Reading a Minibinder Interface on an Actinomycete Thioesterase

The surface this binder covers, on a thioesterase from Actinomycetes, is a patchwork of loops and helical segments. It offers an exposed tryptophan, several smaller nonpolar side chains and a scattering of charges, mostly acidic. All structures and binding effects here are computed predictions, with no experimental measurement behind them.

Target sequence: MSYISLIRPRWSDMDVYGHVNHANMVTLLEEARIPLLFGDAVRAGLTELPKGIVVVKLAVHYRSPIVVSDQDIRVEISLKDLKHASFTLGYRVHSGPAEADKVAVTAETVLAPFDTASERPRRLTEDERAFLEKGFADA

Starting binder, 82 residues: GELVVGDDLSFSEQSALAARALRDNGGRIRVLFRDTRRGRTTFAPWVFRQDARGFFRKKASQDRFFPMPAHVAALFREALAQ

The two are predicted to dock like this:
């Protein structure tokens, strides 16, 4: 069960070899999760989640390069773990837009909600937890 | 000279604009690629050069030019052919 995001890389994402820069790959992962966490979540009434969420841990495996071209990059996002004060997203990044295109990068991020007033981690609410579980249900 | 290229264009369209500007500026041009993602506007500055050996590029902060990747060089050649 995965959320699908199509990302268009730009000249600003490209390295000297014509590939997606390794640091900009991390930025593209962030962009891939935005429609879920800032679009769908807000439409579901979860206005506090996008105000304060931080990456606590990031792991990226660069398995093959992704050429920057006119092709979109398919990013499949799944929920790997759900704890009281954090959740883990897994990413499968394809070299192109289709499900059949090779998976070039895999990654995980641990995300934690953050209280901006206290500057401390906070617990996920019941509604936030339910949204995360439902957001990765079958389409 | 300097050219600003918007991110509302495809990669090949951005490349064609850069290629034509490179030709029109005597084989060297600074191009700012606009990026409006991530909640703000930023610019990625690249410098392009062309000589008898082909097309070259670098990031503006770097001292050394590198050969253009083959697929981008092909886009530049295509744009200059029309």
């Amino acid at each position: 069960m995965s959320y699908i995001s199509l990302i268009r890389p730009r000249w600003s994402d490209m390295d000297v070899y014509g590939h997606v820069n390794h640091a900009n790959m991390v930025t593209l992962l962030e962009e891939a999760r935005i429609p879920l966490l800032f679009g769908d979540a807000v439409r579901a009434g979860l206005t506090e989640l996008p105000k304060g969420i931080v990456v606590v841990k990031l792991a990226v495996h660069y398995r093959s390069p992704i050429v920057v071209s006119d092709q979109d990059i398919r990013v499949e996002i799944s929920l790997k773990d759900l704890k009281h004060a954090s959740f883990t997203l897994g990413y499968r990044v394809h070299s192109g837009p289709a499900e059949a295109d090779k998976v070039a990068v895999t990654a995980e991020t641990v995300l934690a909600p953050f209280d901006t007033a206290s500057e401390r981690p906070r617990r996920l609410t019941e509604d936030e937890r339910a949204f995360l579980e439902k957001g990765f249900a079958d389409a | 000279g300097e050219l600003v290229v918007g991110d509302d264009l495809s990669f090949s369209e951005q490349s064609a604009l850069a290629a034509r500007a490179l030709r029109d500026n005597g084989g060297r041009i600074r191009v700012l690629f606009r990026d409006t993602r991530r909640g703000r506007t930023t610019f990625a500055p690249w410098v392009f050069r062309q000589d008898a050996r082909g097309f070259f590029r670098k990031k503006a902060s770097q001292d050394r030019f590198f050969p253009m990747p083959a697929h981008v060089a092909a886009l530049f050649r295509e744009a200059l052919a029309q």

At the start, binder helices and strands surround target Trp11, while other binder residues reach the target's Val16 loop and Asp70. Each trial makes one substitution in the parent, meaning the best design so far.

1. Problem: Would swapping the parent for the Asp35Leu variant improve predicted binding? Solution: Yes, an improvement. In the binder's second strand, Asp35 forms a salt bridge with target Arg10 and a hydrogen bond to Ser12, but sits near the like-charged Asp13. Leucine rests against Arg10 and Ser12 instead, and the backbone of binder Asp7 and Leu9 now bonds to Arg10. Relief from repulsion, together with this rearrangement, probably outweighs the lost salt bridge. Asp35Leu is carried forward.

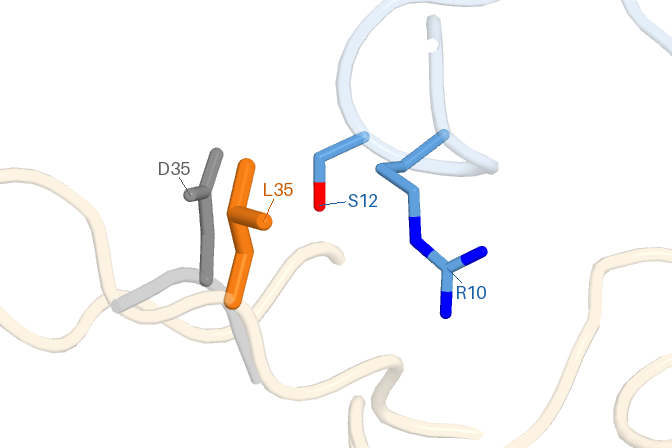
Asp35Leu beside target Arg10 and Ser12, with the old side chain gray, the new one orange and target residues blue. Only one of the repeated predictions is pictured each time, with dashes for its possible hydrogen bonds; the description keeps to bonds found in a majority of the models.

2. Problem: Is Phe66Tyr neutral for predicted binding? Solution: No, it is detrimental. From a binder loop, Phe66 lies against target Val16 and Tyr17, whereas tyrosine holds no steady contact. Its added hydroxyl may be hard to accommodate on this largely nonpolar patch. Phenylalanine stays.

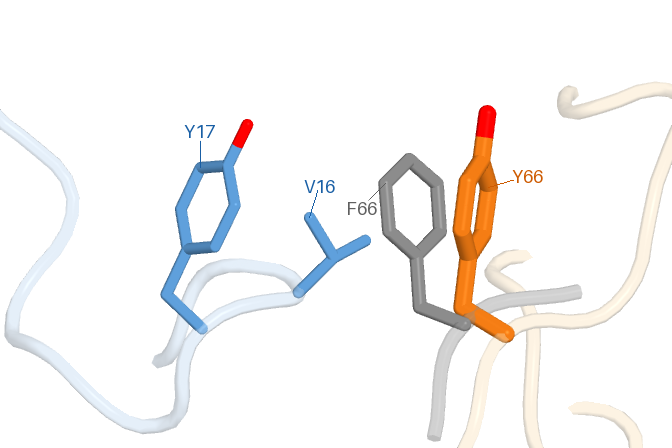
Phe66Tyr with target Val16 and Tyr17.

3. Problem: Is Arg38Lys predicted to be favourable or unfavourable for binding? Solution: Strongly unfavourable. Arg38, in a binder loop, pairs with target Glu30 and Glu31 and touches Ile34. Lysine retains only Glu30, and the binder's backbone bonds to target Arg10 disappear. Arginine's broad guanidinium group seems able to span neighbouring acids in a way that lysine's amine cannot, and the parent keeps it.

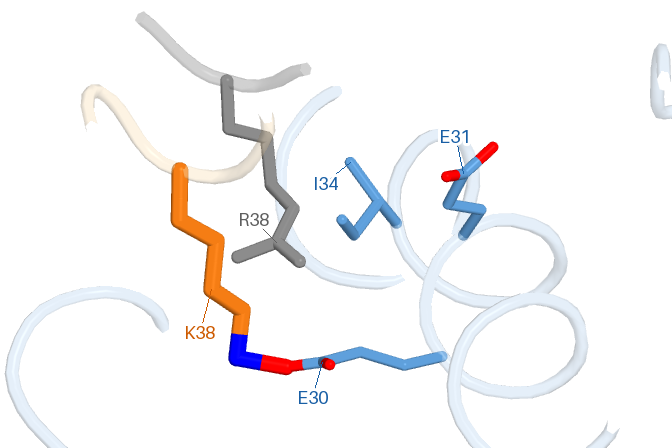
Arg38Lys with target Glu30, Glu31 and Ile34.

4. Problem: Is modelled binding better after Lys58Phe, or not? Solution: Not better; about the same. Lys58, in the binder's fourth strand, only grazes target Val16, while phenylalanine meets both Val16 and Trp11. However, binder Leu35 loses target Arg10 and binder Arg38 loses its salt bridge to Glu31, so gains and losses may cancel. The parent is unchanged.

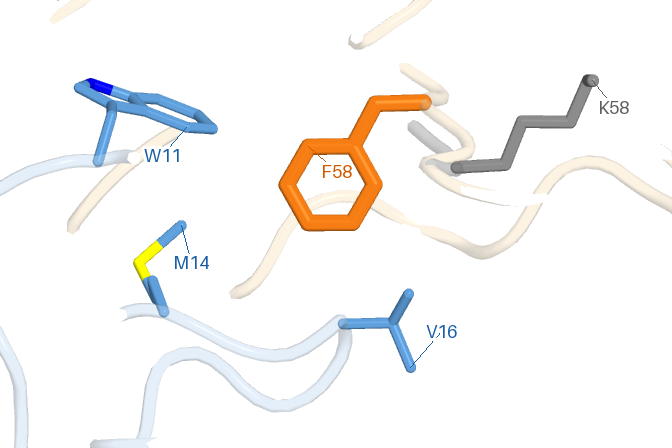
Lys58Phe with target Trp11, Met14 and Val16.

5. Problem: Following Thr42Asp, how does predicted binding compare with the parent's? Solution: It is much worse. Neither residue at this position in the binder's third strand makes steady contact with the target, so direct contacts cannot explain the result. Aspartate suits strands less well than threonine and might disturb the sheet; binder Leu9 does lose target Arg10, and binder Trp46 loses Met14. Threonine stays.

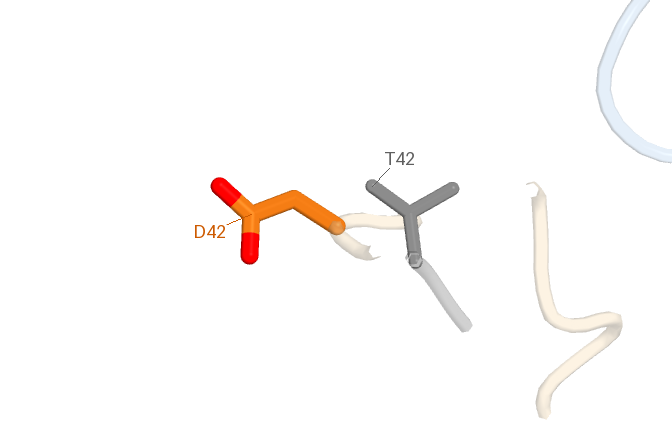
Thr42Asp, with no target residue near enough to be drawn.

6. Problem: Does Leu9Ile make a better or a worse binder in the predictions? Solution: A far worse one. The backbone of Leu9, in a binder loop, hydrogen-bonds to target Arg10, but isoleucine has no steady target contact. Binder Arg38, Trp46 and Phe66 also lose contacts. Branching close to the backbone may reshape the loop, even though the two side chains are isomers. The substitution is dropped.

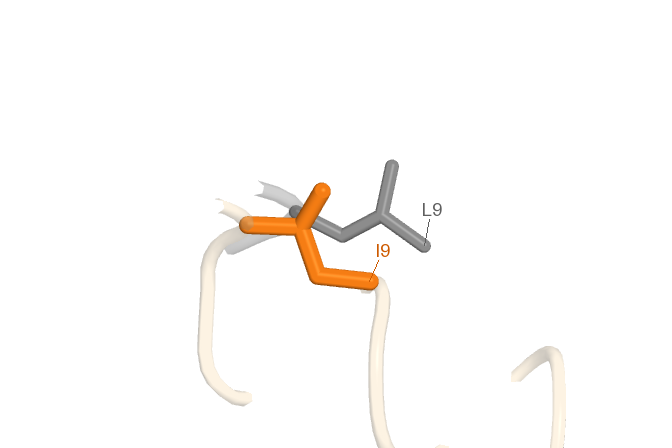
Leu9Ile, with no target residue within drawing range.

7. Problem: Would replacing the parent with the Phe33Tyr variant improve predicted binding? Solution: No, it is a large setback. In the binder's second strand, either ring lies against target Trp11, and tyrosine adds a backbone hydrogen bond to Ser12. Binder Arg38 loses its salt bridge to target Glu31, but that also happens in trial 4 without a net penalty. The contacts leave the drop unexplained, though burying a hydroxyl could be costly. Phenylalanine stays.

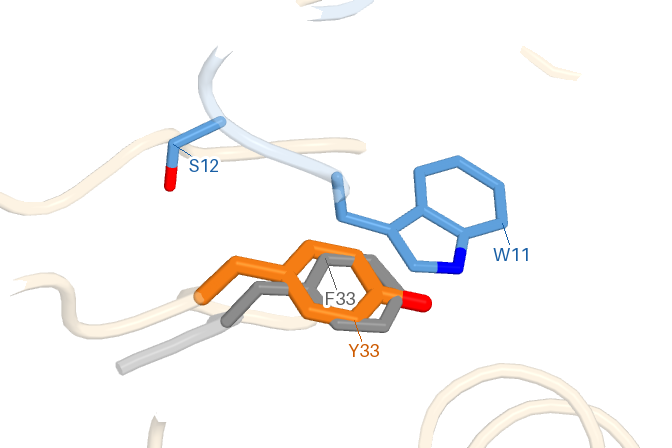
Phe33Tyr with target Trp11 and Ser12.

8. Problem: Is Ser15Thr a neutral change as far as predicted binding goes? Solution: No, it is beneficial. Ser15, in the binder's first helix, hydrogen-bonds to target Trp11. Threonine preserves that bond and also presses against the tryptophan, presumably through its extra methyl group. Binder His71 gains target Gly18, while binder Trp46 loses Met14. Adding nonpolar contact without giving up the hydroxyl is the likely advantage, and Ser15Thr joins the parent.

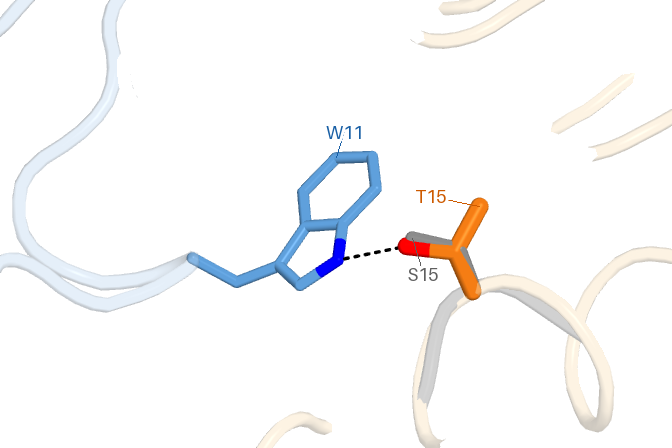
Ser15Thr with target Trp11.

9. Problem: Do the predictions make Lys59Phe favourable or unfavourable for binding? Solution: Very unfavourable. Lys59, in the binder's fourth strand, brushes target Met14 and Asp15, and phenylalanine only skims Met14. Such faint contacts say little about so large an effect, although losing a positive charge near Asp15 may contribute. Lysine is retained.

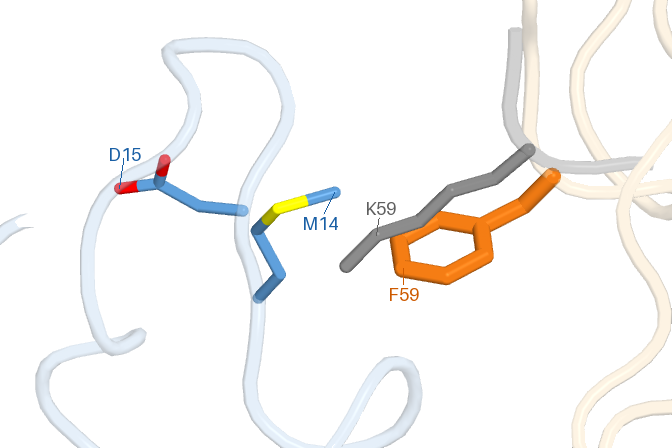
Lys59Phe with target Met14 and Asp15.

10. Problem: Is binding expected to be better after Gln14Phe, or not? Solution: Not. It is far worse. Both side chains reach target Trp11 from the binder's first helix. With phenylalanine, however, binder Thr15 loses its nonpolar contact with Trp11, and binder Asp7 and Leu9 lose their backbone bonds to target Arg10. A rigid ring may crowd a space that flexible glutamine fits. Glutamine stays.

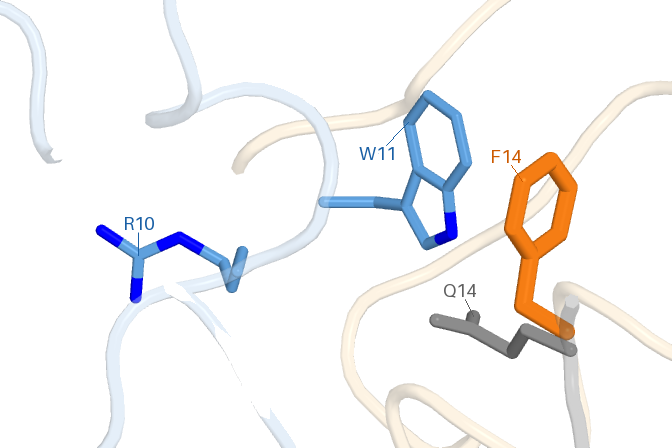
Gln14Phe with target Arg10 and Trp11.

11. Problem: Following Arg57Met, how does the binder compare with the parent? Solution: It is predicted to bind better. Arg57, in the binder's fourth strand, touches target Val16 and hydrogen-bonds to its backbone. Methionine gives up that bond but lies against both Val16 and Trp11. Binder Trp46 regains target Met14 and bonds to the Trp11 backbone, while binder Lys59 bonds to the Met14 backbone. A flexible nonpolar chain apparently lets this region fit more closely. Arg57Met is carried forward.

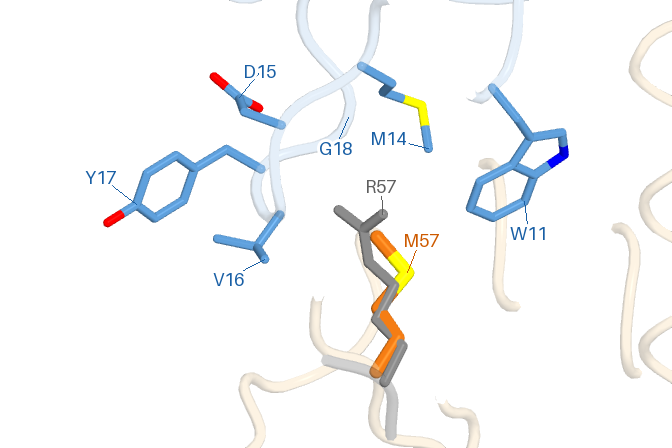
Arg57Met with target Trp11 and the stretch from Met14 to Gly18.

12. Problem: Does Ser12Lys turn this into a better or a worse binder? Solution: Neither; predicted binding stays comparable. Binder Ser12, in the first helix, bonds to target Asp70 through both backbone and side chain. Lysine keeps only the backbone bond and forms no salt bridge, which suggests that the serine hydroxyl is dispensable. With nothing gained, the parent stands.

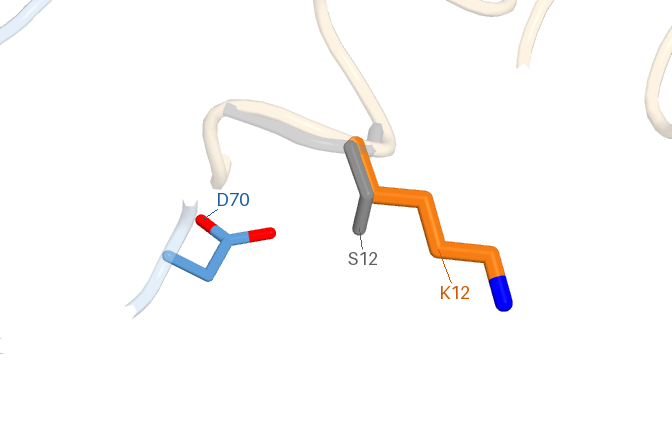
Ser12Lys with target Asp70.

13. Problem: Would exchanging the parent for the Phe66Met variant improve predicted binding? Solution: No, it is a lateral change. Methionine preserves this binder loop's contact with target Val16. Taken with the tyrosine of trial 2, this suggests that the position needs a nonpolar side chain that stays against Val16, whether aromatic or not. Phenylalanine remains.

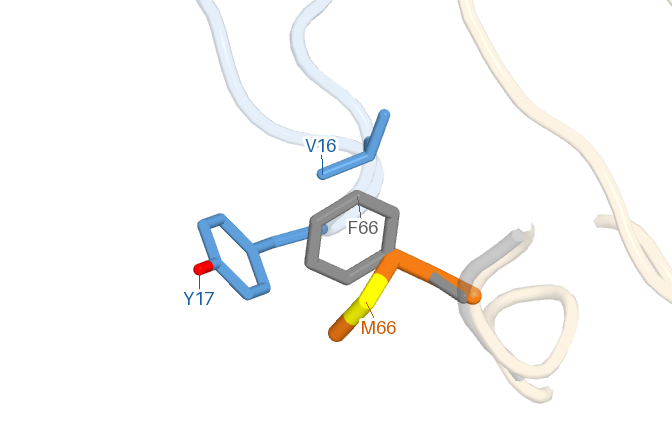
Phe66Met with target Val16 and Tyr17.

14. Problem: Is Val72Thr neutral in its modelled effect on binding? Solution: No, it is detrimental. Both residues touch target Trp11 from the binder's second helix, so the contacts offer no explanation. Threonine has nearly valine's shape, but trades a methyl for a hydroxyl that gains no hydrogen bond to the target, plausibly a cost beside a nonpolar ring. Valine stays.

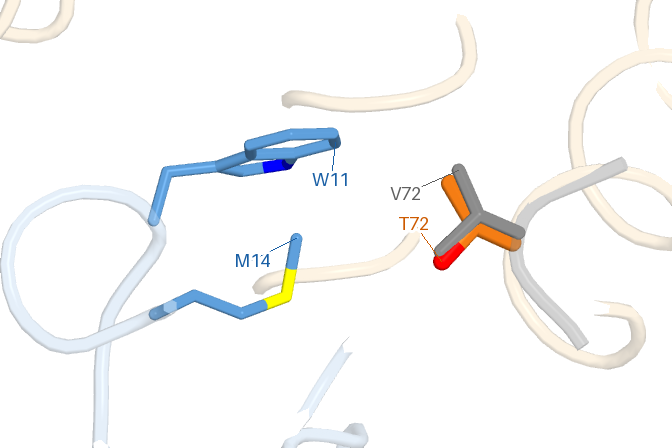
Val72Thr with target Trp11 and Met14.

15. Problem: Is Arg37Lys favourable or unfavourable for predicted binding? Solution: Unfavourable. Arg37, in the binder's second strand, forms a salt bridge with target Asp13 and leans on Glu31. Lysine pairs with Glu31 instead and comes near the positive target Arg10, to which binder Asp7 and Leu9 lose their backbone bonds. Where the charge sits seems to matter, and arginine is kept.

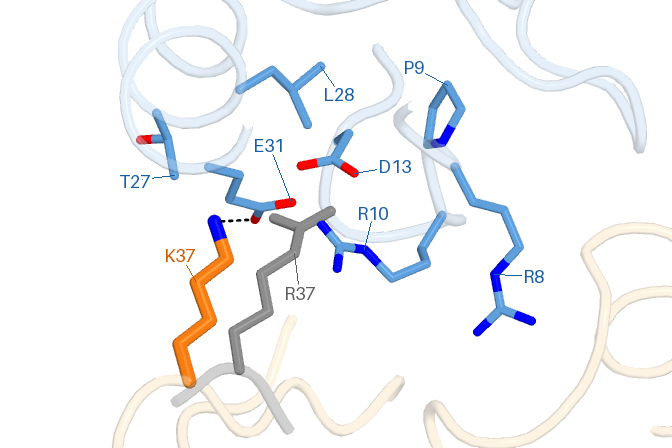
Arg37Lys with nearby target residues, including Arg10, Asp13 and Glu31.

16. Problem: Is predicted binding better after Ala44Val, or not? Solution: Not. It is worse. Either residue touches target Ser12 from the binder's third strand, but with valine, binder Trp46 loses its hydrogen bond to the target Trp11 backbone. The extra bulk may prop the surfaces apart. Alanine stays.

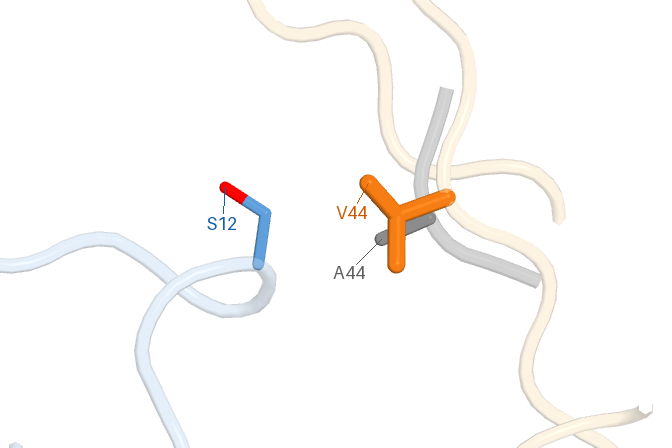
Ala44Val with target Ser12.

17. Problem: Following Gln14Trp, how does modelled binding compare with the parent's? Solution: It is far worse. Binder Gln14 touches target Trp11, and tryptophan extends to Arg10 as well. Yet binder Trp46 and Lys59 lose their bonds to the target backbone. As with phenylalanine in trial 10, a bulky ring here appears to displace more useful contacts. The substitution is discarded.

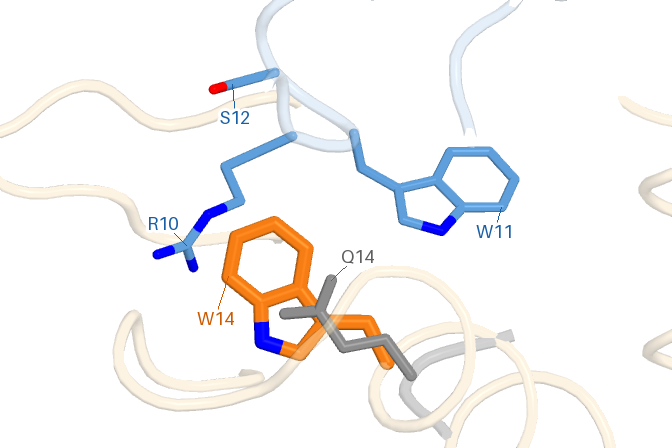
Gln14Trp with target Arg10, Trp11 and Ser12.

The best design overall is Ser15Thr/Asp35Leu/Arg57Met, which is predicted to bind far better than the starting binder and has a confidently modelled interface.

Final sequence: GELVVGDDLSFSEQTALAARALRDNGGRIRVLFRLTRRGRTTFAPWVFRQDARGFFMKKASQDRFFPMPAHVAALFREALAQ

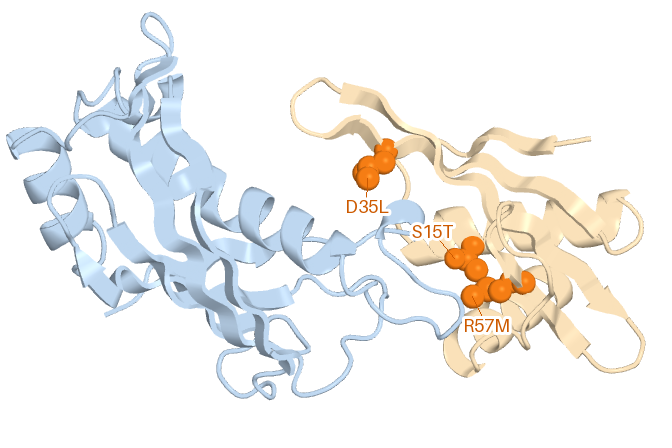
The final complex, with the target pale blue, the binder pale orange and the side chains that differ from the start shown as orange spheres.

The predictions favour a snug, mostly nonpolar enclosure for target Trp11, formed by binder Phe11, Phe33, Trp46, Phe48, Met57 and Val72, with Thr15 supplying both a hydrogen bond and close contact. Beside target Val16, they favour methionine at binder position 57 and phenylalanine or methionine at 66. Facing target Ser12, leucine is preferred to aspartate at 35, and small alanine to valine at 44.

Around this core, the predictions favour arginines at binder positions 37 and 38 for target Asp13, Glu30 and Glu31, along with Lys59 and a Leu9 loop whose backbone reaches target Arg10. Binder Phe11 and Ser12 hold target Asp70 through their backbone, and position 12 tolerates lysine. The changes to avoid, on these predictions, are added hydroxyls at 33, 66 and 72, aromatic rings at 14 and 59, isoleucine at 9, aspartate at 42, and lysine in place of either arginine.